# A minibinder at the strand and helix of an MscS channel

An isoleucine, flanked by a glycine and a second isoleucine, lies midway along a strand of the target, a small-conductance mechanosensitive channel (MscS family) from Lactococcus lactis. Such a residue offers two kinds of recognition: a greasy side chain for packing and a backbone that can form hydrogen bonds.

Target sequence: MAFAGLDIEGVVKTVGIRSITVIGADGATTFIPNRNIAALKNYSYKERTVNLDVPVTSENLIERKNQIMEVNANYPQLKYLGIINIEDKLFLRTSLTAPLSKITPLKMEILDKYYEK

Starting binder, 67 residues: SEEELDLIIVRVARRIRRFLRRRGRGRRQIFFNPDEETFIIFDPETGRQLVIPFDPNNADEIDFKEN

Computed backbone of the complex, before any changes:
Amino acid sequence: MAFAGLDIEGVVKTVGIRSITVIGADGATTFIPNRNIAALKNYSYKERTVNLDVPVTSENLIERKNQIMEVNANYPQLKYLGIINIEDKLFLRTSLTAPLSKITPLKMEILDKYYEK
Amino acid sequence: SEEELDLIIVRVARRIRRFLRRRGRGRRQIFFNPDEETFIIFDPETGRQLVIPFDPNNADEIDFKEN
Repeated sequence: MAFAGLDIEGVVKTVGIRSITVIGADGATTFIPNRNIAALKNYSYKERTVNLDVPVTSENLIERKNQIMEVNANYPQLKYLGIINIEDKLFLRTSLTAPLSKITPLKMEILDKYYEK
Repeated sequence: SEEELDLIIVRVARRIRRFLRRRGRGRRQIFFNPDEETFIIFDPETGRQLVIPFDPNNADEIDFKEN
């Protein structure tokens, strides 16, 4: 694979010494010169930080925090930030830091584990 | 214990919330920063913050400043 982490959708058609060719879902062809692949990797691999806020009550806060911390221990990309109160609602906030291409898959996987029975 | 501290943090945050609501500031967010041991009252509309020091041994003596 001559490129990684790029948000170009499509099927790799050709991998050349100096470029790659991607055919997009709309049928468009995009040429990516090899010198630009390093720049595209840097943008796509640049880390983003998002917050995961799990709603809690004072009655279940301790139990939920223990569950969240157990899940977080399996993911080095997660950092528990603490308790937040927004308009009389309590949340446990965890940050997720990952490359842009990994954010949504990781978020979905982690949220599934937060609510796993 | 850490669980006791978490419950104290929730209690203090609720006191701050009640104070803010009485002043028409119910949209401010209250965050506890465990590294600095402070409450941060964040106004998302203006971006302004009010920082209140927290002492777990004197949690009932939080002094609120109007801003």

All structures here are predictions, and the effects on binding are computed from them, not measured. Each step makes several swaps in the binder and is compared with the template, the best design so far.

## The binder's first helix and first strand

Step 1 combines D6→E in the helix, R27→E in a loop, and F31→Y and F32→R in the strand. The starting design has no reliable docked position, so the old residues have no known partners. The variant ranks lower and is dropped. It also fails to settle on the target, leaving no contacts to explain the difference.

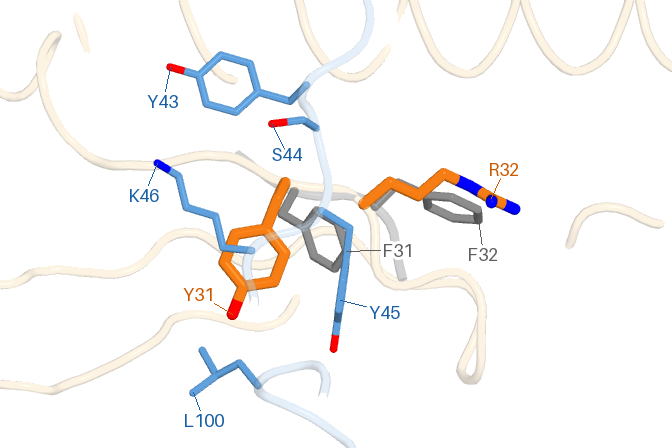
F31→Y and F32→R in an overlay near target Y43, Y45 and K46, with old side chains gray, new ones orange and target residues blue. Only one of the repeated predictions is pictured each time, with dashes for its possible hydrogen bonds; the text follows the consensus of the predictions, so the two can differ.

Step 2 makes I9→V and A13→F, both in the helix and both without established partners. The pair is predicted to be beneficial and becomes the template. A defined interface appears, with F13 lying against target I83, I84, N85 and L90, and V9 grazing I83. The new ring plausibly covers a largely nonpolar patch that alanine is too short to reach, though the swaps are not tested separately.

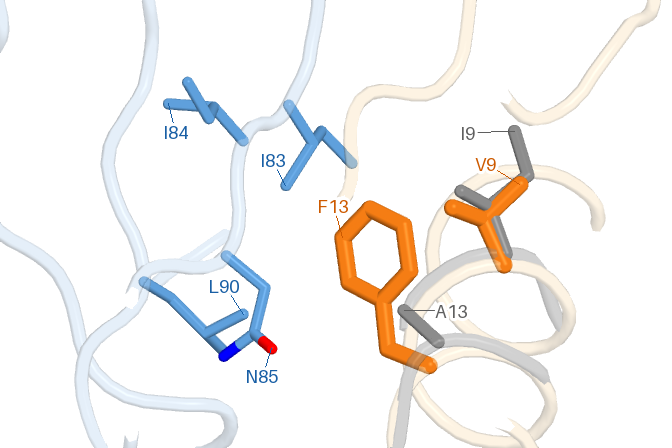
A13→F and I9→V with target I83, I84, N85 and L90.

Step 3 brings E3→A, R27→K, Q29→P and F32→Y. In the template, E3 rests on target I62, loop residues R27 and Q29 brush E87 and lean on I86 respectively, and F32 forms a backbone hydrogen bond with I83. The result ranks higher, and all four swaps are kept. A3 and Y32 preserve the old contacts and K27 sits more firmly on E87, while P29 only skims N85 and I86, and binder I30 stops packing against N85. Removing a charge beside the greasy I62 may help, but no single swap can be credited.

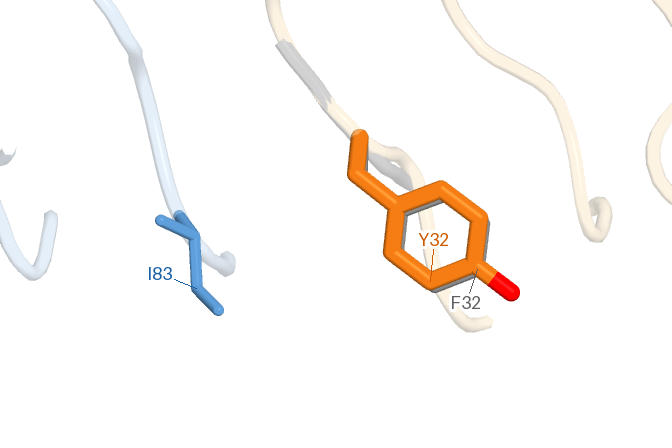
F32→Y beside target I83.

## Along the target's helix and strand

Step 4 tries E2→R, L7→R and R28→D. E2 forms a salt bridge with target K65, L7 lies against I62, and R28 lightly touches N85. This set is predicted to be deleterious and is discarded. R2 has no stable partner, R7 hardly reaches I62, and D28 still grazes N85. Binder D6 also leaves I83. The lost charge pair and nonpolar packing probably outweigh a new salt bridge from binder R17 to target D88.

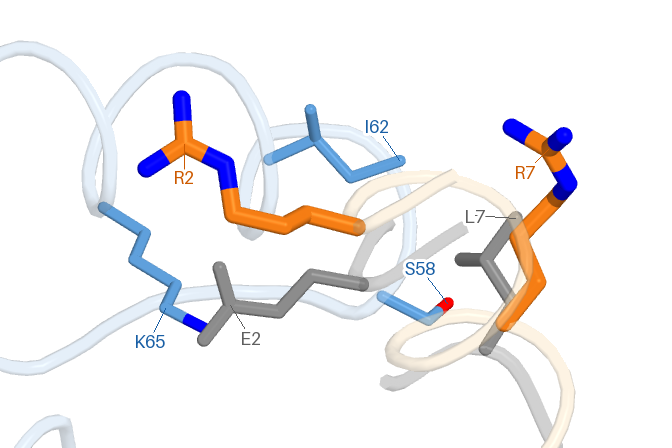
E2→R and L7→R with target S58, I62 and K65.

Step 5 joins L7→V, R14→S, R17→I and Y32→I. Besides the L7 contact with target I62 and the Y32 backbone bond to I83, this involves hydrogen bonds from R14 to S58 and from R17 to N85 and the backbone of N85 and E87. The variant ranks far lower, so the template stands. No dependable complex is predicted. Neither serine nor isoleucine can reproduce an arginine's long polar reach, but with so much altered the cause stays open.

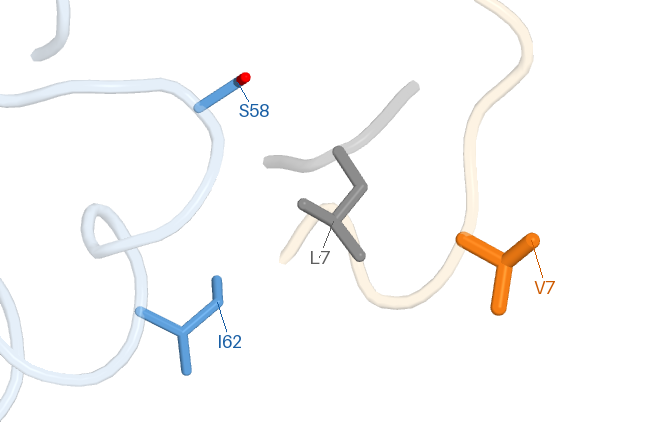
L7→V in an overlay with target S58 and I62.

Step 6 pairs R14→N with I30→Y. R14 hydrogen-bonds to target S58, and I30 pairs with N85 through the backbone. The design ranks lower and is set aside. Y30 keeps the backbone bond and adds packing and another hydrogen bond to N85, and binder V9 moves closer to I83. However, N14 loses S58, binder R17 gives up a bond to N85, and binder F31 leaves L81 and G82. The local gain seems to come at the neighbors' expense.

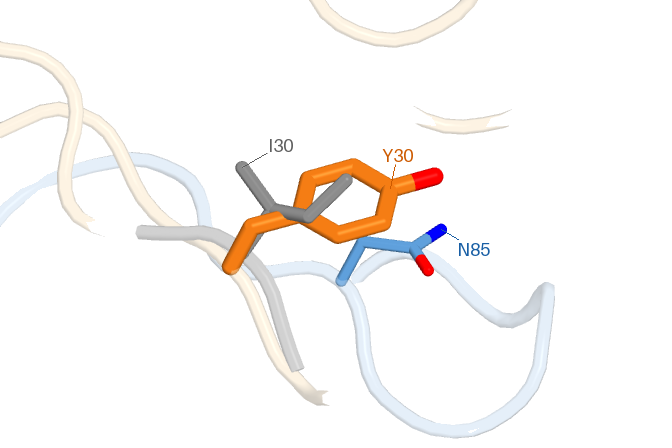
I30→Y beside target N85.

## The periphery and the strand pairing

Step 7 makes E37→R in the binder's second strand and E66→A near its C terminus. Neither glutamate has a lasting target contact. The pair ranks higher and is carried forward. The new residues make no steady contact either, so the interface does not explain the gain. A shift in overall charge or in the binder's own fold is possible.

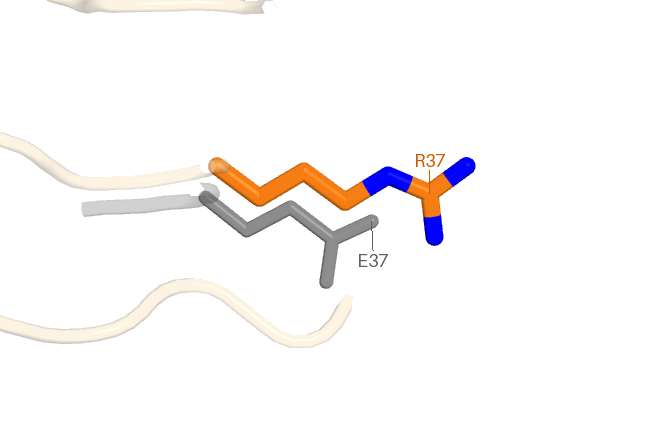
E37→R, with no target residue near enough to draw.

Step 8 introduces L7→F, R21→Q and F31→I. L7 meets target I62, R21 forms a salt bridge with D88, and F31 spreads across L81, G82, I83 and I84. The combination is predicted to be strongly deleterious and is rejected. F7 and Q21 have no stable partners, I31 retains only I84, and binder D6 slips off I83. Weakening separate parts of the interface at once probably accounts for the size of the drop.

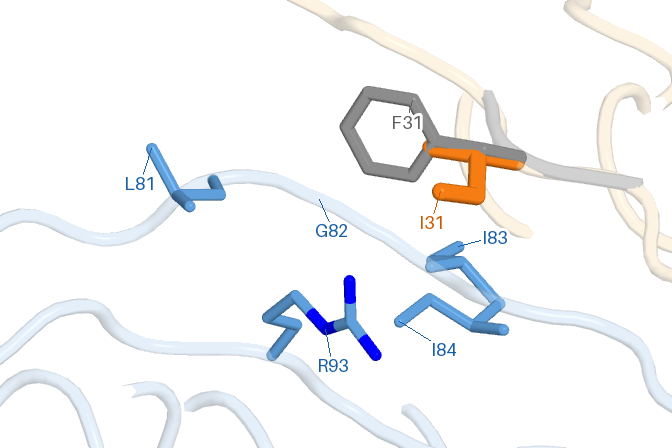
F31→I with target L81, G82, I83 and I84.

Step 9 tests R17→V and I30→S. R17 lies against target E87 and hydrogen-bonds to N85 and the nearby backbone, while I30 is the backbone partner of N85. The variant ranks lower and is not kept. V17 still touches E87, but its side chain cannot donate hydrogen bonds. S30 holds the backbone bond, binder P29 gains packing on I86, and D6 loses I83. The missing arginine bonds are a likely cost, and serine may also support a strand less well than isoleucine.

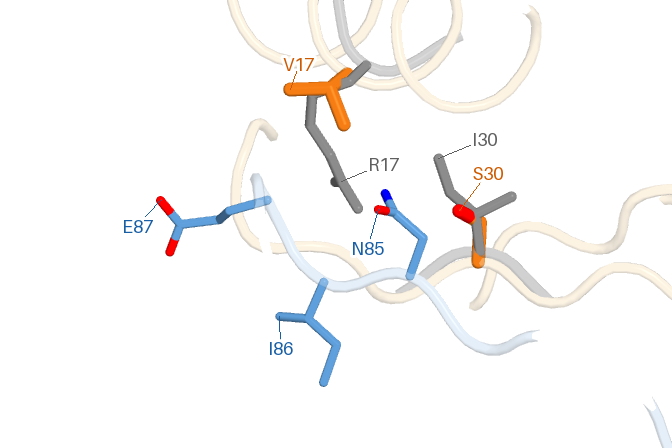
R17→V and I30→S with target N85, I86 and E87.

Step 10 makes K27→N and F31→Y. K27 now only brushes target E87, and F31 covers L81 through I84. The change is predicted to be neutral, and the template stays. N27 remains marginal. Y31 keeps L81 and G82 and hydrogen-bonds to the L81 backbone, but no longer packs on I83 and I84, which looks like a roughly even trade.

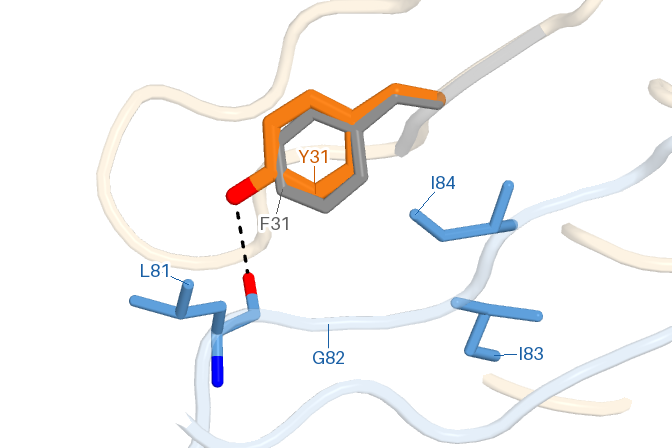
F31→Y with target L81, G82, I83 and I84.

Step 11 couples L7→W, at the contact with target I62, to Y32→L, at the backbone bond with I83. The design ranks far lower and is dropped. It has no reliable placement on the target. Tryptophan may be too bulky for the helix contact, or Y32 may help hold its strand in place, and this step cannot separate the two.

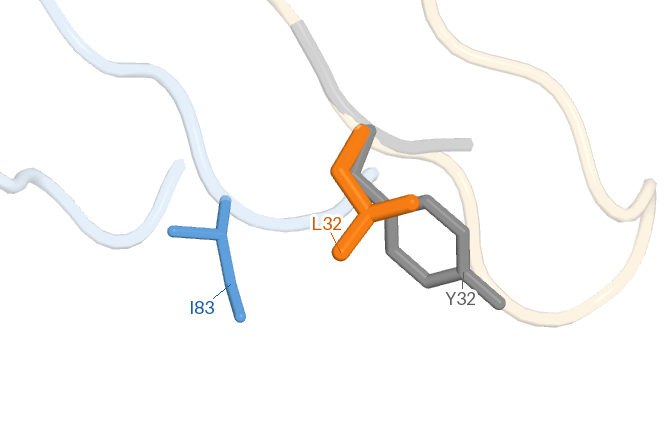
Y32→L beside target I83.

Step 12 applies F13→H and I30→V. F13 sits on target I83, N85 and L90, and I30 pairs with the N85 backbone. The prediction is strongly deleterious, leaving the template unchanged. Yet H13 keeps those neighbors, adds I84 and hydrogen-bonds to the I83 backbone, while V30 retains its pairing. The contacts do not explain the fall. Burying a polar ring among nonpolar side chains may be costly, although the valine could contribute too.

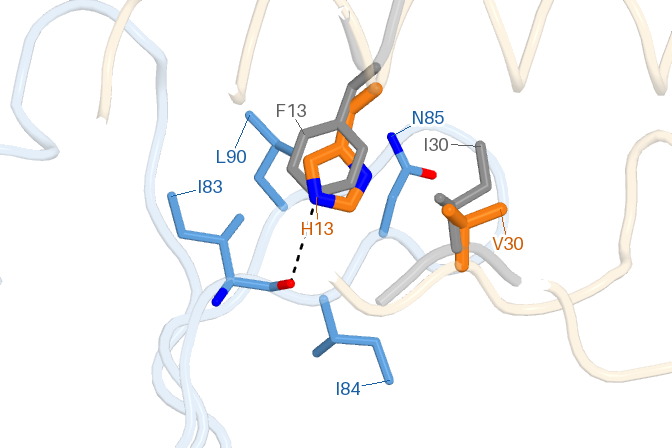
F13→H and I30→V with target I83, I84, N85 and L90.

## The rim and the charged contacts

Step 13 makes F42→T in the second strand and E45→R in a loop, neither of which steadily touches the target. The pair is predicted to be beneficial and enters the template. Both positions stay out of contact, and binder R17 even loses its bond to the backbone of target E87. Any benefit is presumably indirect.

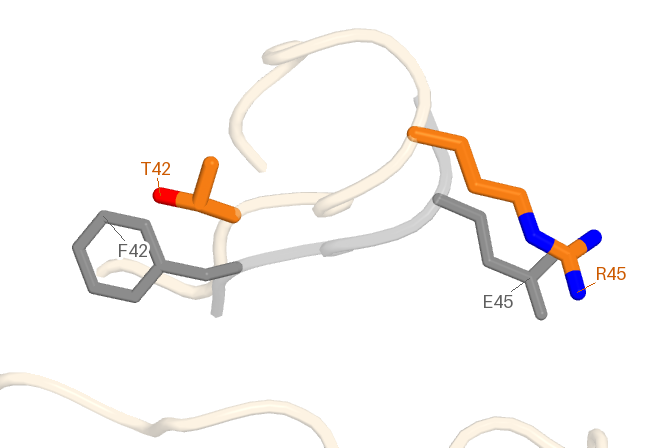
F42→T and E45→R, with no target residue close enough to show.

Step 14 tries V12→T in the helix and N33→D in the first strand. V12 has no stable target partner, and N33 just reaches target L81. The variant ranks about level with the template and is not adopted. The contacts are unchanged, consistent with similarly shaped replacements at marginal positions.

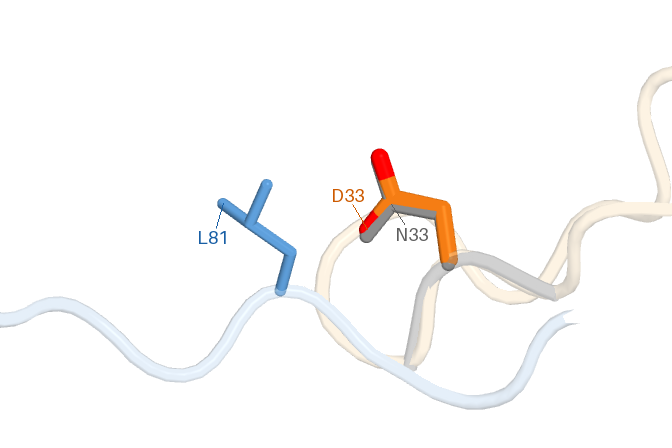
N33→D beside target L81.

Step 15 combines D6→Q with Y32→H. D6 now packs against target L61 and I83 and forms a salt bridge with K65, while Y32 bonds to the I83 backbone. The design ranks far lower and is discarded. The prediction no longer places it with confidence. Glutamine lacks the charge that complements K65, a plausible cost, but this and the earlier replacements of Y32 all accompany a lost pose, so either swap could be responsible.

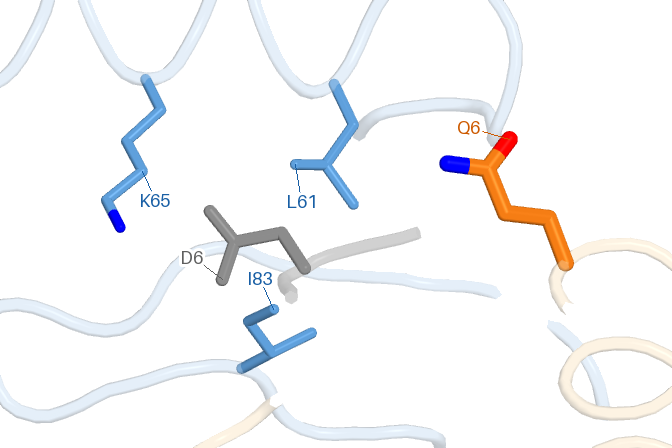
D6→Q in an overlay with target L61, K65 and I83.

Step 16 brings N33→D together with the loop swaps D35→R and E61→D. N33 grazes target L81, and the other two have no steady partners. The set ranks higher and is kept. D33 still grazes L81, D61 stays clear of the target, and R35 lies near target K79, a like-charge approach that would normally be unfavorable. These contacts do not account for the improvement.

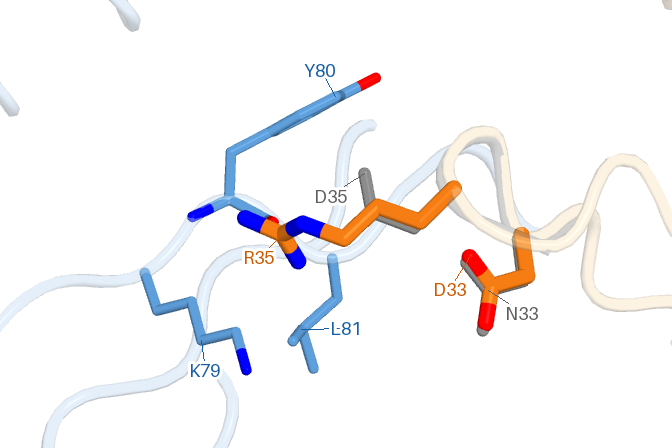
D35→R and N33→D with target K79, Y80 and L81.

## The whole interface

The best design carries the swaps from steps 2, 3, 7, 13 and 16. It ranks far higher than the start and has a confidently predicted interface.

Final binder: SEAELDLIVVRVFRRIRRFLRRRGRGKRPIFYDPRERTFIITDPRTGRQLVIPFDPNNADDIDFKAN

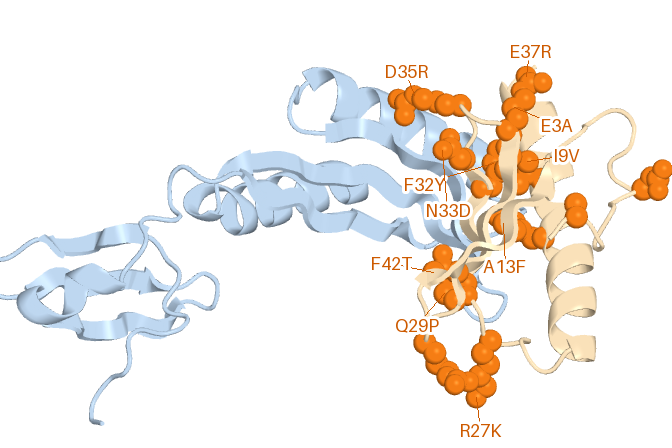
The final complex, with the target pale blue, the binder pale orange and side chains that differ from the start as orange spheres.

The predictions favor a binder that pairs with the target's strand and covers its nonpolar side chains. Binder I30 and Y32 make the backbone bonds to target N85 and I83. Isoleucine and tyrosine fare best there, even though those bonds do not use their side chains. Position 13 favors phenylalanine over the patch formed by target I83, N85 and L90, with binder V10 also on L90. Position 31 favors an aromatic ring, phenylalanine or tyrosine, across target L81 and G82.

At the target's helix, the predictions favor binder A3 and L7 against I62, and an acidic D6 facing K65. At the target's loop, they favor long basic side chains: binder R17 and R21 form salt bridges with D88, and R17 also hydrogen-bonds to N85.

Designs that replace L7, I30 or Y32, put histidine at 13 or isoleucine at 31, neutralize D6, or shorten the arginines at 14, 17 or 21 all rank lower, though always with other swaps present. These are the changes to avoid, even when one adds a hydrogen bond. Positions away from the interface leave more room for predicted gains, for reasons the contacts do not reveal.